Reshaping a nanobody against a rodent interleukin

The target was an interleukin family protein from the muroid rodents, possibly a single domain of it: MKAQCASRWLLGMVFVLCSVHIYSLRRCLVSVDMRLLEKSFQEIRRTLQTKDTFKNVTILSTLENLRSIKPVDVCCVTNNLLTFYRDRVFKDHQETSLEVVRRISRIANSFLHMQKTLEQCVHRQCHCSQEATNATRTIHDNYNQLEVSSAALKSLGELNIFLAWIDRNHQETSAT

The starting binder was a nanobody of 112 residues: EVQLVESGGGLVQAGGSLRLSCVASGIKVSNEILAWYRQPPGNERDWVATIGQDQTLAADSVKGRFTVSRDNAKNTLYLQMNSLEPEDTATYYCWDLRRLIWGQGTLVTVSS

The two are predicted to dock like this:
Amino acid sequence: MKAQCASRWLLGMVFVLCSVHIYSLRRCLVSVDMRLLEKSFQEIRRTLQTKDTFKNVTILSTLENLRSIKPVDVCCVTNNLLTFYRDRVFKDHQETSLEVVRRISRIANSFLHMQKTLEQCVHRQCHCSQEATNATRTIHDNYNQLEVSSAALKSLGELNIFLAWIDRNHQETSAT
Amino acid sequence: EVQLVESGGGLVQAGGSLRLSCVASGIKVSNEILAWYRQPPGNERDWVATIGQDQTLAADSVKGRFTVSRDNAKNTLYLQMNSLEPEDTATYYCWDLRRLIWGQGTLVTVSS
């Protein structure tokens, strides 16, 4: 008898499938090095945030208000925000300092890797509740209400909000 | 639809020169911020040089030896590498900083 596999086929296969589903929807990004990503952001944080003239507006506002949510919504919101940064923010910014642009591009490459990791982990099966869909739609609406380069700069400066949310919802240990 | 294709790598002796090419399609190199990166065997990718609209920036390890440029008519980014050293042995990659697209890489081997 394959003691590990046979005894786990009844409970173990069901447990593995249930664990993979739960872990895929909640813990997909545990292997991502959030410390390196946070360090990369801190290198440019002051530069981005001191240029932001719209300090009374928060593009990622609904992300701060999301409570602990079901694992399926965490996957959906994470994927939608990675797409938002990939397709809008990183392409729309108008930074002219080549050193700043290079550091932004490093962060963007990390997000591409994170998104690929998430997609492989969940087998492209992220589903959104209406509440999660509305939250991400509001982020797009906030973005669209500003001039595009200002919105991009502001969204880059708000990366601390998104990174903290990922850490809280995808990692076992809340690192600061 | 956007593609970056590197070429021009090969074997060269120390002290020699080599010019790498990165041919773009789906974008105009004149409108982009582009960079060269390199990955030495068994190591992480290291930044080499970046070209923007009006300026270039190069890593300290290659300043004075490597020059990044572009030819808008050929839609091509270049890396001219002079005074090559064995430590320059790496796979060289072209990178579009805003579109986040890598080329496939071209291998440069510098023999002593």

The site was largely helical, running from the target's Phe90 and Lys91 through a loop at His93 to Ser97, and on along a helix from Leu98 to Leu112. The nanobody met it with its three variable loops, CDR1, CDR2 and CDR3, and with part of its framework. Residues are numbered sequentially along each chain, not by an antibody scheme. All structures and binding effects here were predicted by computer, and none was measured in a laboratory. Each round modified the best design so far, which we will call the baseline.

Round one made the replacements Asn31→Lys + Arg99→Gln + Leu100→Val in the binder. Asn31 had no lasting contact, Arg99 grazed the target's Lys91, and Leu100 lay against its Phe90, Ala108 and Leu112. Adding these replacements was predicted to make binding far tighter, and the variant became the baseline. Gln99 settled against Lys91, Val100 kept the leucine's partners, and Lys31 found none. Removing a positive charge beside a lysine may have helped, though no replacement was tested separately.

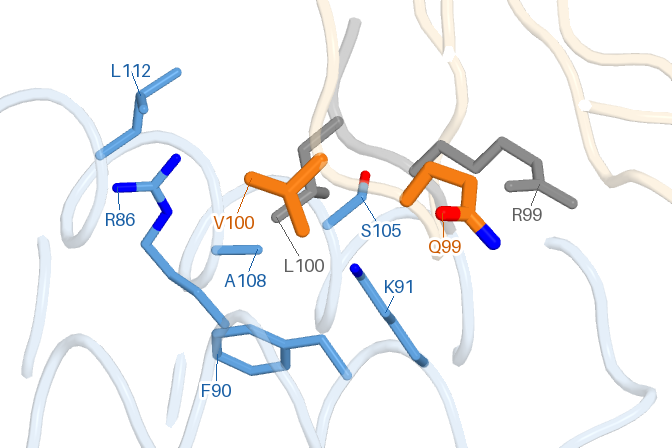
Leu100→Val + Arg99→Gln, with old side chains in gray, new ones in orange, and target residues, including Phe90, Lys91 and Leu112, in blue. The close-ups each come from a single predicted structure, whose polar contacts are dashed; some don't hold up in repeat predictions, and the text doesn't count them.

Round two tried Trp95→Tyr in CDR3, where the tryptophan rested on the target's Ser105 and Asn109. Carrying tyrosine, the binder was expected to attach less firmly, so the baseline stood. Tyr95 formed hydrogen bonds to both residues but stayed packed only against Asn109. Those bonds apparently did not compensate for losing the broad indole ring.

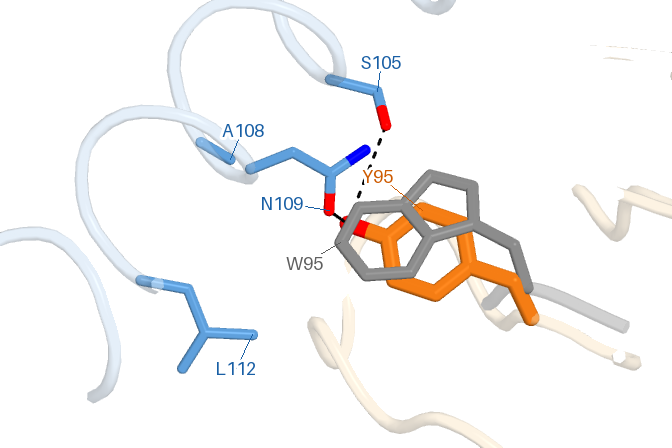
Trp95→Tyr beside the target's Ser105, Ala108, Asn109 and Leu112.

Round three combined Gly52→Ala + Leu97→Val + Gln99→Tyr. Gly52, in CDR2, just brushed the target's Leu98, while in CDR3 Leu97 met its Val101 and Ser105, and Gln99 its Lys91. The variant showed far weaker predicted binding than the baseline and was dropped. It could not be placed reliably on the target, leaving no contacts to explain the loss.

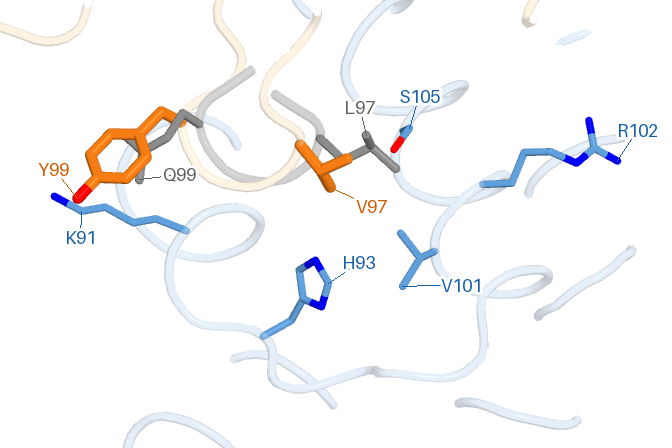
Leu97→Val + Gln99→Tyr near the target's Lys91, Val101 and Ser105.

Round four made Gly52→Phe alone, at that glancing contact with the target's Leu98. The prediction: binding deteriorated relative to the baseline. Phe52 reached the target's Thr96, while the binder's Leu97 exchanged contact with target Val101 for Ile104. The rigid ring may have nudged the rest of the interface into a poorer fit.

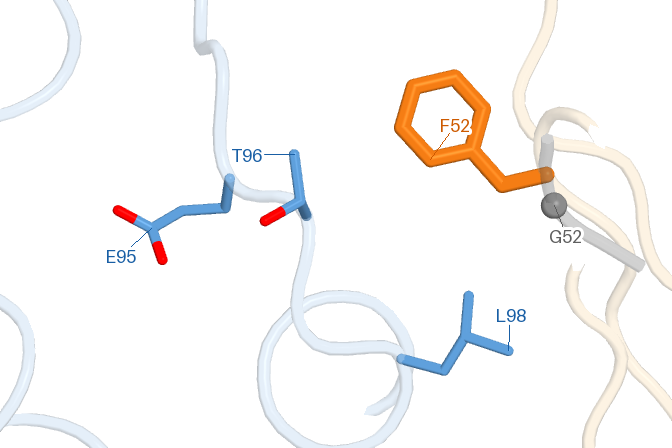
Gly52→Phe with the target's Glu95, Thr96 and Leu98.

Round five moved to CDR1 with Ile33→Met. The isoleucine sat against the target's Leu98 and Val101. Following this replacement, the target was predicted to be bound less well than by the baseline. Met33 kept Val101 but traded Leu98 for Thr96, and the binder's Trp95 lost its packing against target Ser105. A long, flexible chain probably suited this spot less than a compact, branched one.

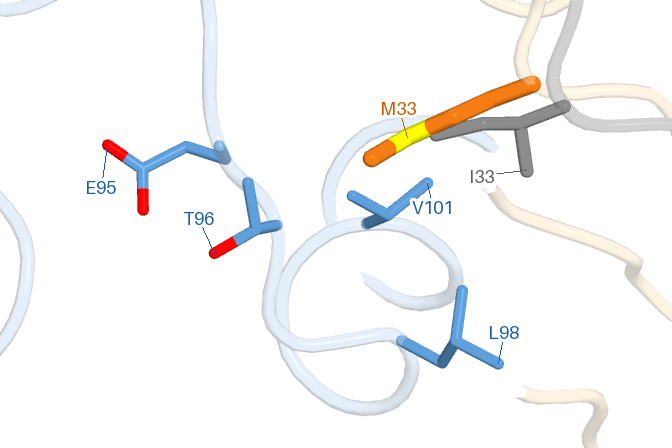
Ile33→Met with the target's Glu95, Thr96, Leu98 and Val101.

Round six altered CDR3 with Trp95→His + Leu97→Trp + Val100→Ala. On the target, Trp95 covered Ser105 and Asn109, Leu97 covered Val101 and Ser105, and Val100 covered Phe90, Ala108 and Leu112. Adding the three made computed binding far weaker. His95 hydrogen-bonded to Asn109 but lost Ser105, Trp97 additionally reached Phe90 and Ile104, and Ala100 retained only Leu112. Shrinking two side chains plausibly cost more than enlarging the third could repay, though the larger ring might itself have been a burden.

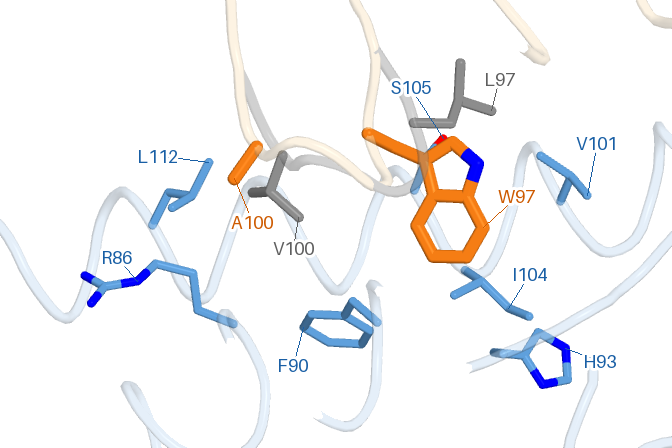
Leu97→Trp + Val100→Ala among the target's Phe90, Val101, Ile104, Ser105 and Leu112.

Round seven tried Ile33→Val, again opposite the target's Leu98 and Val101. The variant was expected to bind on par with the baseline, and isoleucine stayed. Val33 held Val101 and let go of Leu98, suggesting that a branched hydrophobic side chain against Val101 was enough.

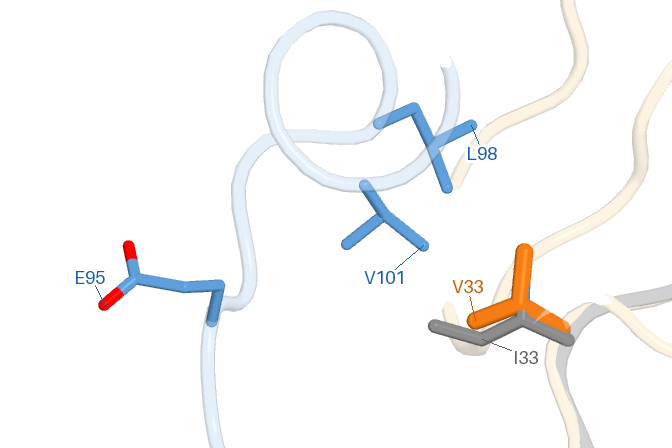
Ile33→Val with the target's Glu95, Leu98 and Val101.

Round eight introduced Gly52→Leu where the glycine skimmed the target's Leu98. The computed result: binding improved greatly, and this variant became the baseline. Leu52 nestled against the target's Thr96 and Val101. Farther along, the binder's Trp95 gained a hydrogen bond to target Ser105 and contact with Ala108, and binder Leu97 reached target Ile104. Leucine seemed to fill a space that glycine left empty, with a shape that fitted better than phenylalanine's flat ring.

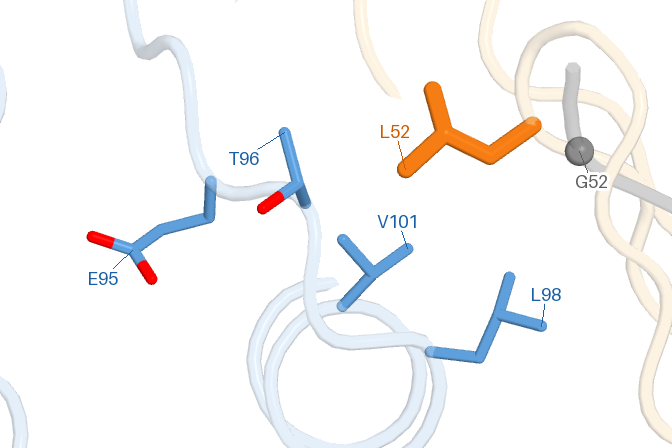
Gly52→Leu with the target's Glu95, Thr96, Leu98 and Val101.

Round nine brought Lys28→Ser + Gln55→Arg + Ala58→Ser. Of the old residues, only Gln55, in CDR2, steadily touched the target, at Leu98. Following these replacements, the target was modelled as bound about as well as before, and none was kept. Arg55 gave up Leu98 for a hydrogen bond to the backbone of target Thr96, perhaps an even trade. Neither serine engaged the target.

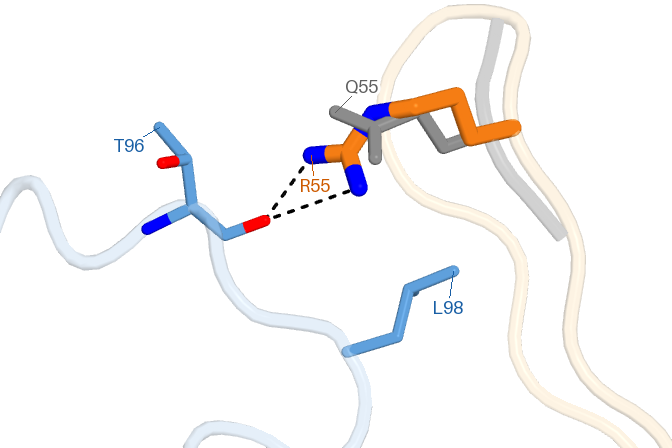
Gln55→Arg with the target's Thr96 and Leu98.

Round ten tested Thr50→Ser + Thr56→Val + Arg98→Leu. Thr50 leaned on the target's Leu98, which Thr56 only grazed. The binder's Arg98 lay along target Lys91 and hydrogen-bonded to the backbone of Lys91 and His93. Adding this set was predicted to make binding far weaker, and no dependable bound arrangement emerged. A leucine side chain cannot donate arginine's hydrogen bonds, a possible cause that could not be separated from the other replacements.

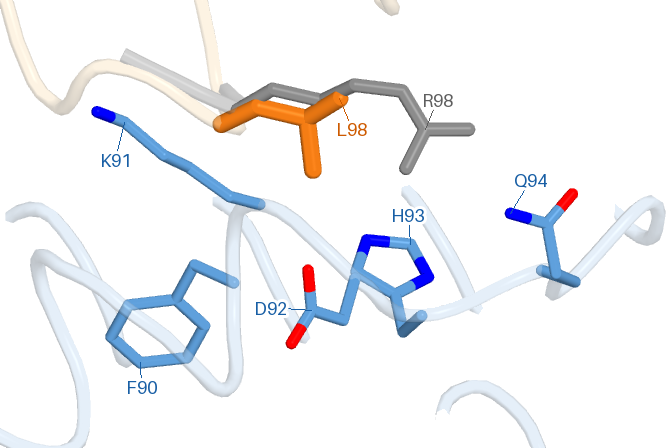
Arg98→Leu, with the variant laid onto the earlier design's pose, beside the target's Phe90 through Gln94.

Round eleven made Ala58→Ser alone, at a CDR2 position without a regular partner on the target. Carrying it, the binder was expected to attach with about equal firmness, and alanine stayed. The serine found no partner either, which probably explained the indifference.

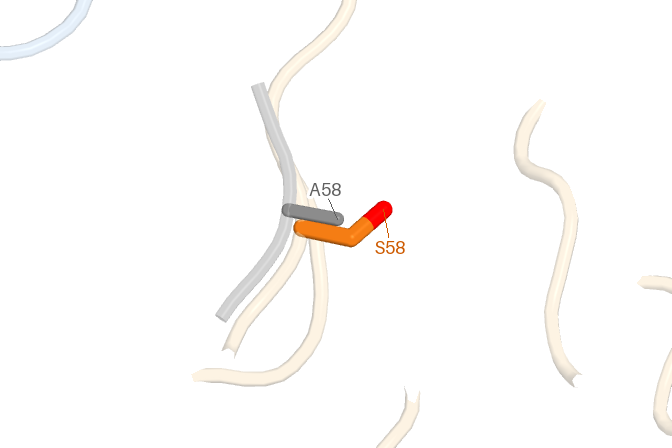
Ala58→Ser, with no target residue near enough to draw.

Round twelve grouped Gln53→Gly + Gln55→Arg + Ala58→Tyr in CDR2. Gln55 rested against the target's Leu98, and the other two had no stable contact. The variant showed predicted binding level with the baseline and was set aside. This time Arg55 kept Leu98 while bonding to the target's Thr96 backbone, and Gly53 and Tyr58 stayed unengaged. An extra hydrogen bond evidently did not guarantee a gain.

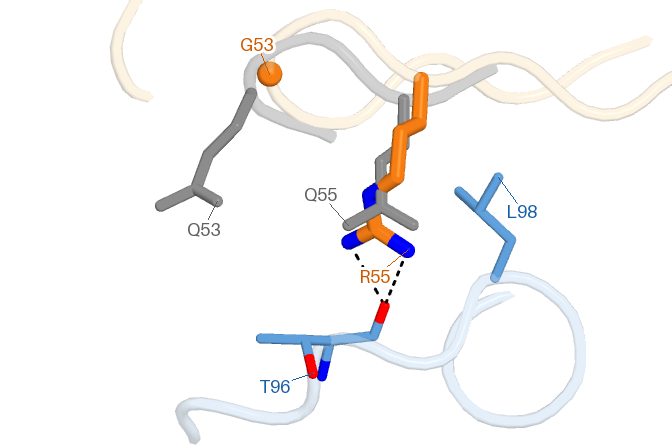
Gln55→Arg + Gln53→Gly with the target's Thr96 and Leu98.

Round thirteen made Ile33→Phe + Leu52→Ser + Arg98→Gly. Ile33 touched the target's Val101, Leu52 its Thr96 and Val101, and Arg98 held its backbone at Lys91 and His93. The prediction: binding deteriorated sharply against the baseline. The variant's position on the target was too uncertain to read contacts from. Disturbing the hydrophobic cluster while removing the arginine's hydrogen bonds was presumably too much at once.

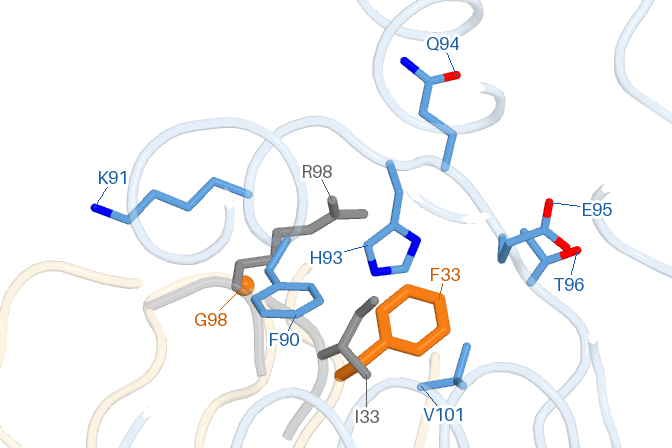
Arg98→Gly + Ile33→Phe near the target's Lys91, His93, Thr96 and Val101.

Round fourteen isolated Gln53→Gly, where the glutamine had no persistent contact. Following it, the target was predicted to be bound about as well as by the baseline, which remained in place. Glycine likewise made no steady contact, so this side chain appeared dispensable.

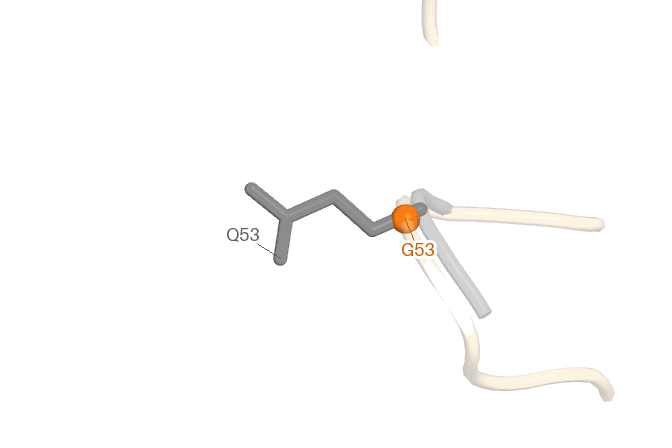
Gln53→Gly, with no target residue within drawing distance.

Round fifteen joined Glu32→Ser + Gln53→Gly + Gln55→Arg. Glu32, in CDR1, and Gln53 had no steady partners, while Gln55 met the target's Leu98. Adding the three made predicted binding tighter, and all were carried into the baseline. Arg55 kept Leu98 and bonded to the target's Thr96 backbone, while Ser32 and Gly53 remained unengaged.

The framework contacts shifted too. The hydrogen bond to target Asn109 passed from the binder's Trp102 to its Tyr37, Arg45 made a backbone hydrogen bond to target Arg106, and Glu44 came near the like charge of target Asp33. Since the two CDR2 replacements had made no difference alongside Ala58→Tyr, removing the charge of Glu32 may have mattered, but it was never tested alone and no direct contact explained it.

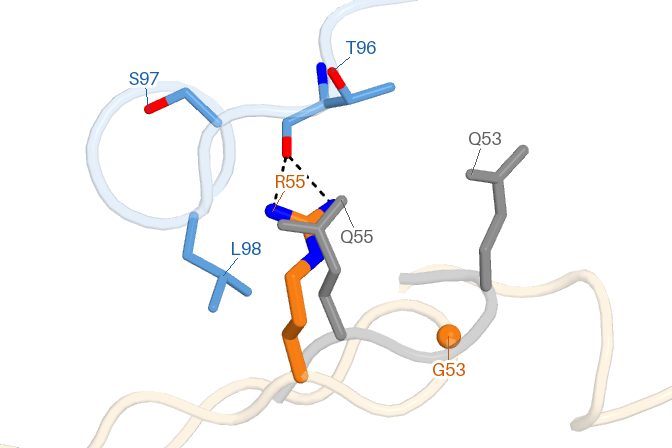
Gln55→Arg + Gln53→Gly with the target's Thr96, Ser97 and Leu98.

Round sixteen tried Thr56→Ile, where the threonine lightly brushed the target's Leu98. Carrying isoleucine, the binder was expected to attach less firmly than the baseline. Ile56 made the same faint contact, but the new framework hydrogen bonds disappeared, as did the close approach of like charges. The binder may have tilted, though the local contacts did not show why.

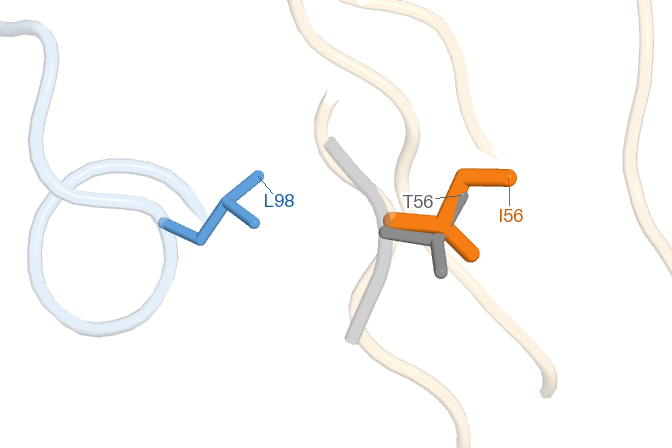
Thr56→Ile beside the target's Leu98.

Round seventeen combined Ile33→Thr + Leu57→Gln + Arg98→Thr. Ile33 lay against the target's Val101, Leu57 against its Leu98 and Glu99, and Arg98 bonded to its Lys91 and His93 backbone. The variant showed far weaker computed binding than the baseline. Thr33 kept Val101, Gln57 kept only Leu98, and Thr98 touched Lys91 without the backbone bonds. The hydrogen bonds from the binder's Tyr37 and Arg45 also went. Releasing the target's backbone and putting polar groups against hydrophobic ones could both have contributed.

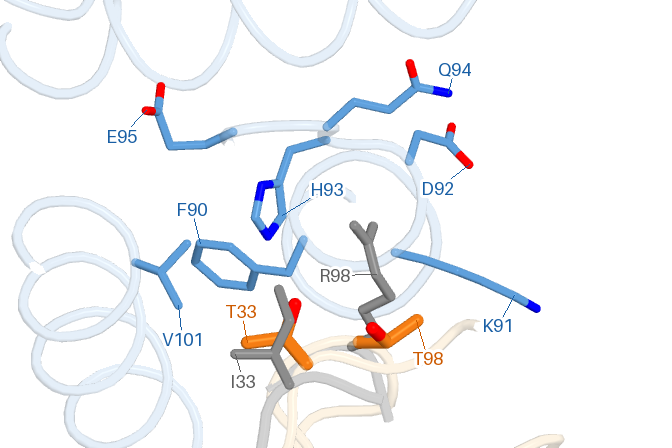
Arg98→Thr + Ile33→Thr near the target's Lys91, His93 and Val101.

The best design overall was therefore that of round fifteen, predicted to bind far better than the start. It carried Asn31→Lys + Glu32→Ser + Gly52→Leu + Gln53→Gly + Gln55→Arg + Arg99→Gln + Leu100→Val.

Its sequence was: EVQLVESGGGLVQAGGSLRLSCVASGIKVSKSILAWYRQPPGNERDWVATILGDRTLAADSVKGRFTVSRDNAKNTLYLQMNSLEPEDTATYYCWDLRQVIWGQGTLVTVSS

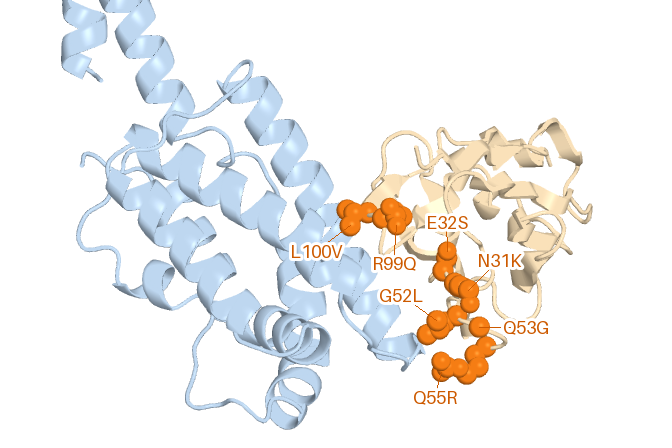
The whole final complex, with the target pale blue, the binder pale orange, and side chains that differ from the start as orange spheres.

So what did this target want from a binder? Around its Thr96, Leu98 and Val101, the predictions favored branched hydrophobic side chains of moderate size. The clearest case was leucine at binder position 52, with isoleucine or valine at 33 and Leu57 retained alongside. Along the helix they favored the binder's Trp95 over target Ser105 and Asn109. The best design also kept Leu97 against target Ile104 and Ser105, and Val100 against target Arg86, Phe90 and Leu112.

For the target's exposed backbone, the favored design offered long hydrogen bond donors, Arg98 to Lys91 and His93, and Arg55 to Thr96. Every variant lacking Arg98 fared far worse, though each carried other replacements too, and Arg55 accompanied a gain in only one combination.

The predictions argued against phenylalanine at binder position 52, methionine at 33, tyrosine at 95 and isoleucine at 56, and offered nothing for changing 53 or 58 alone. On the whole, they favored side chains whose size and shape matched the surface over those that merely added a hydrogen bond.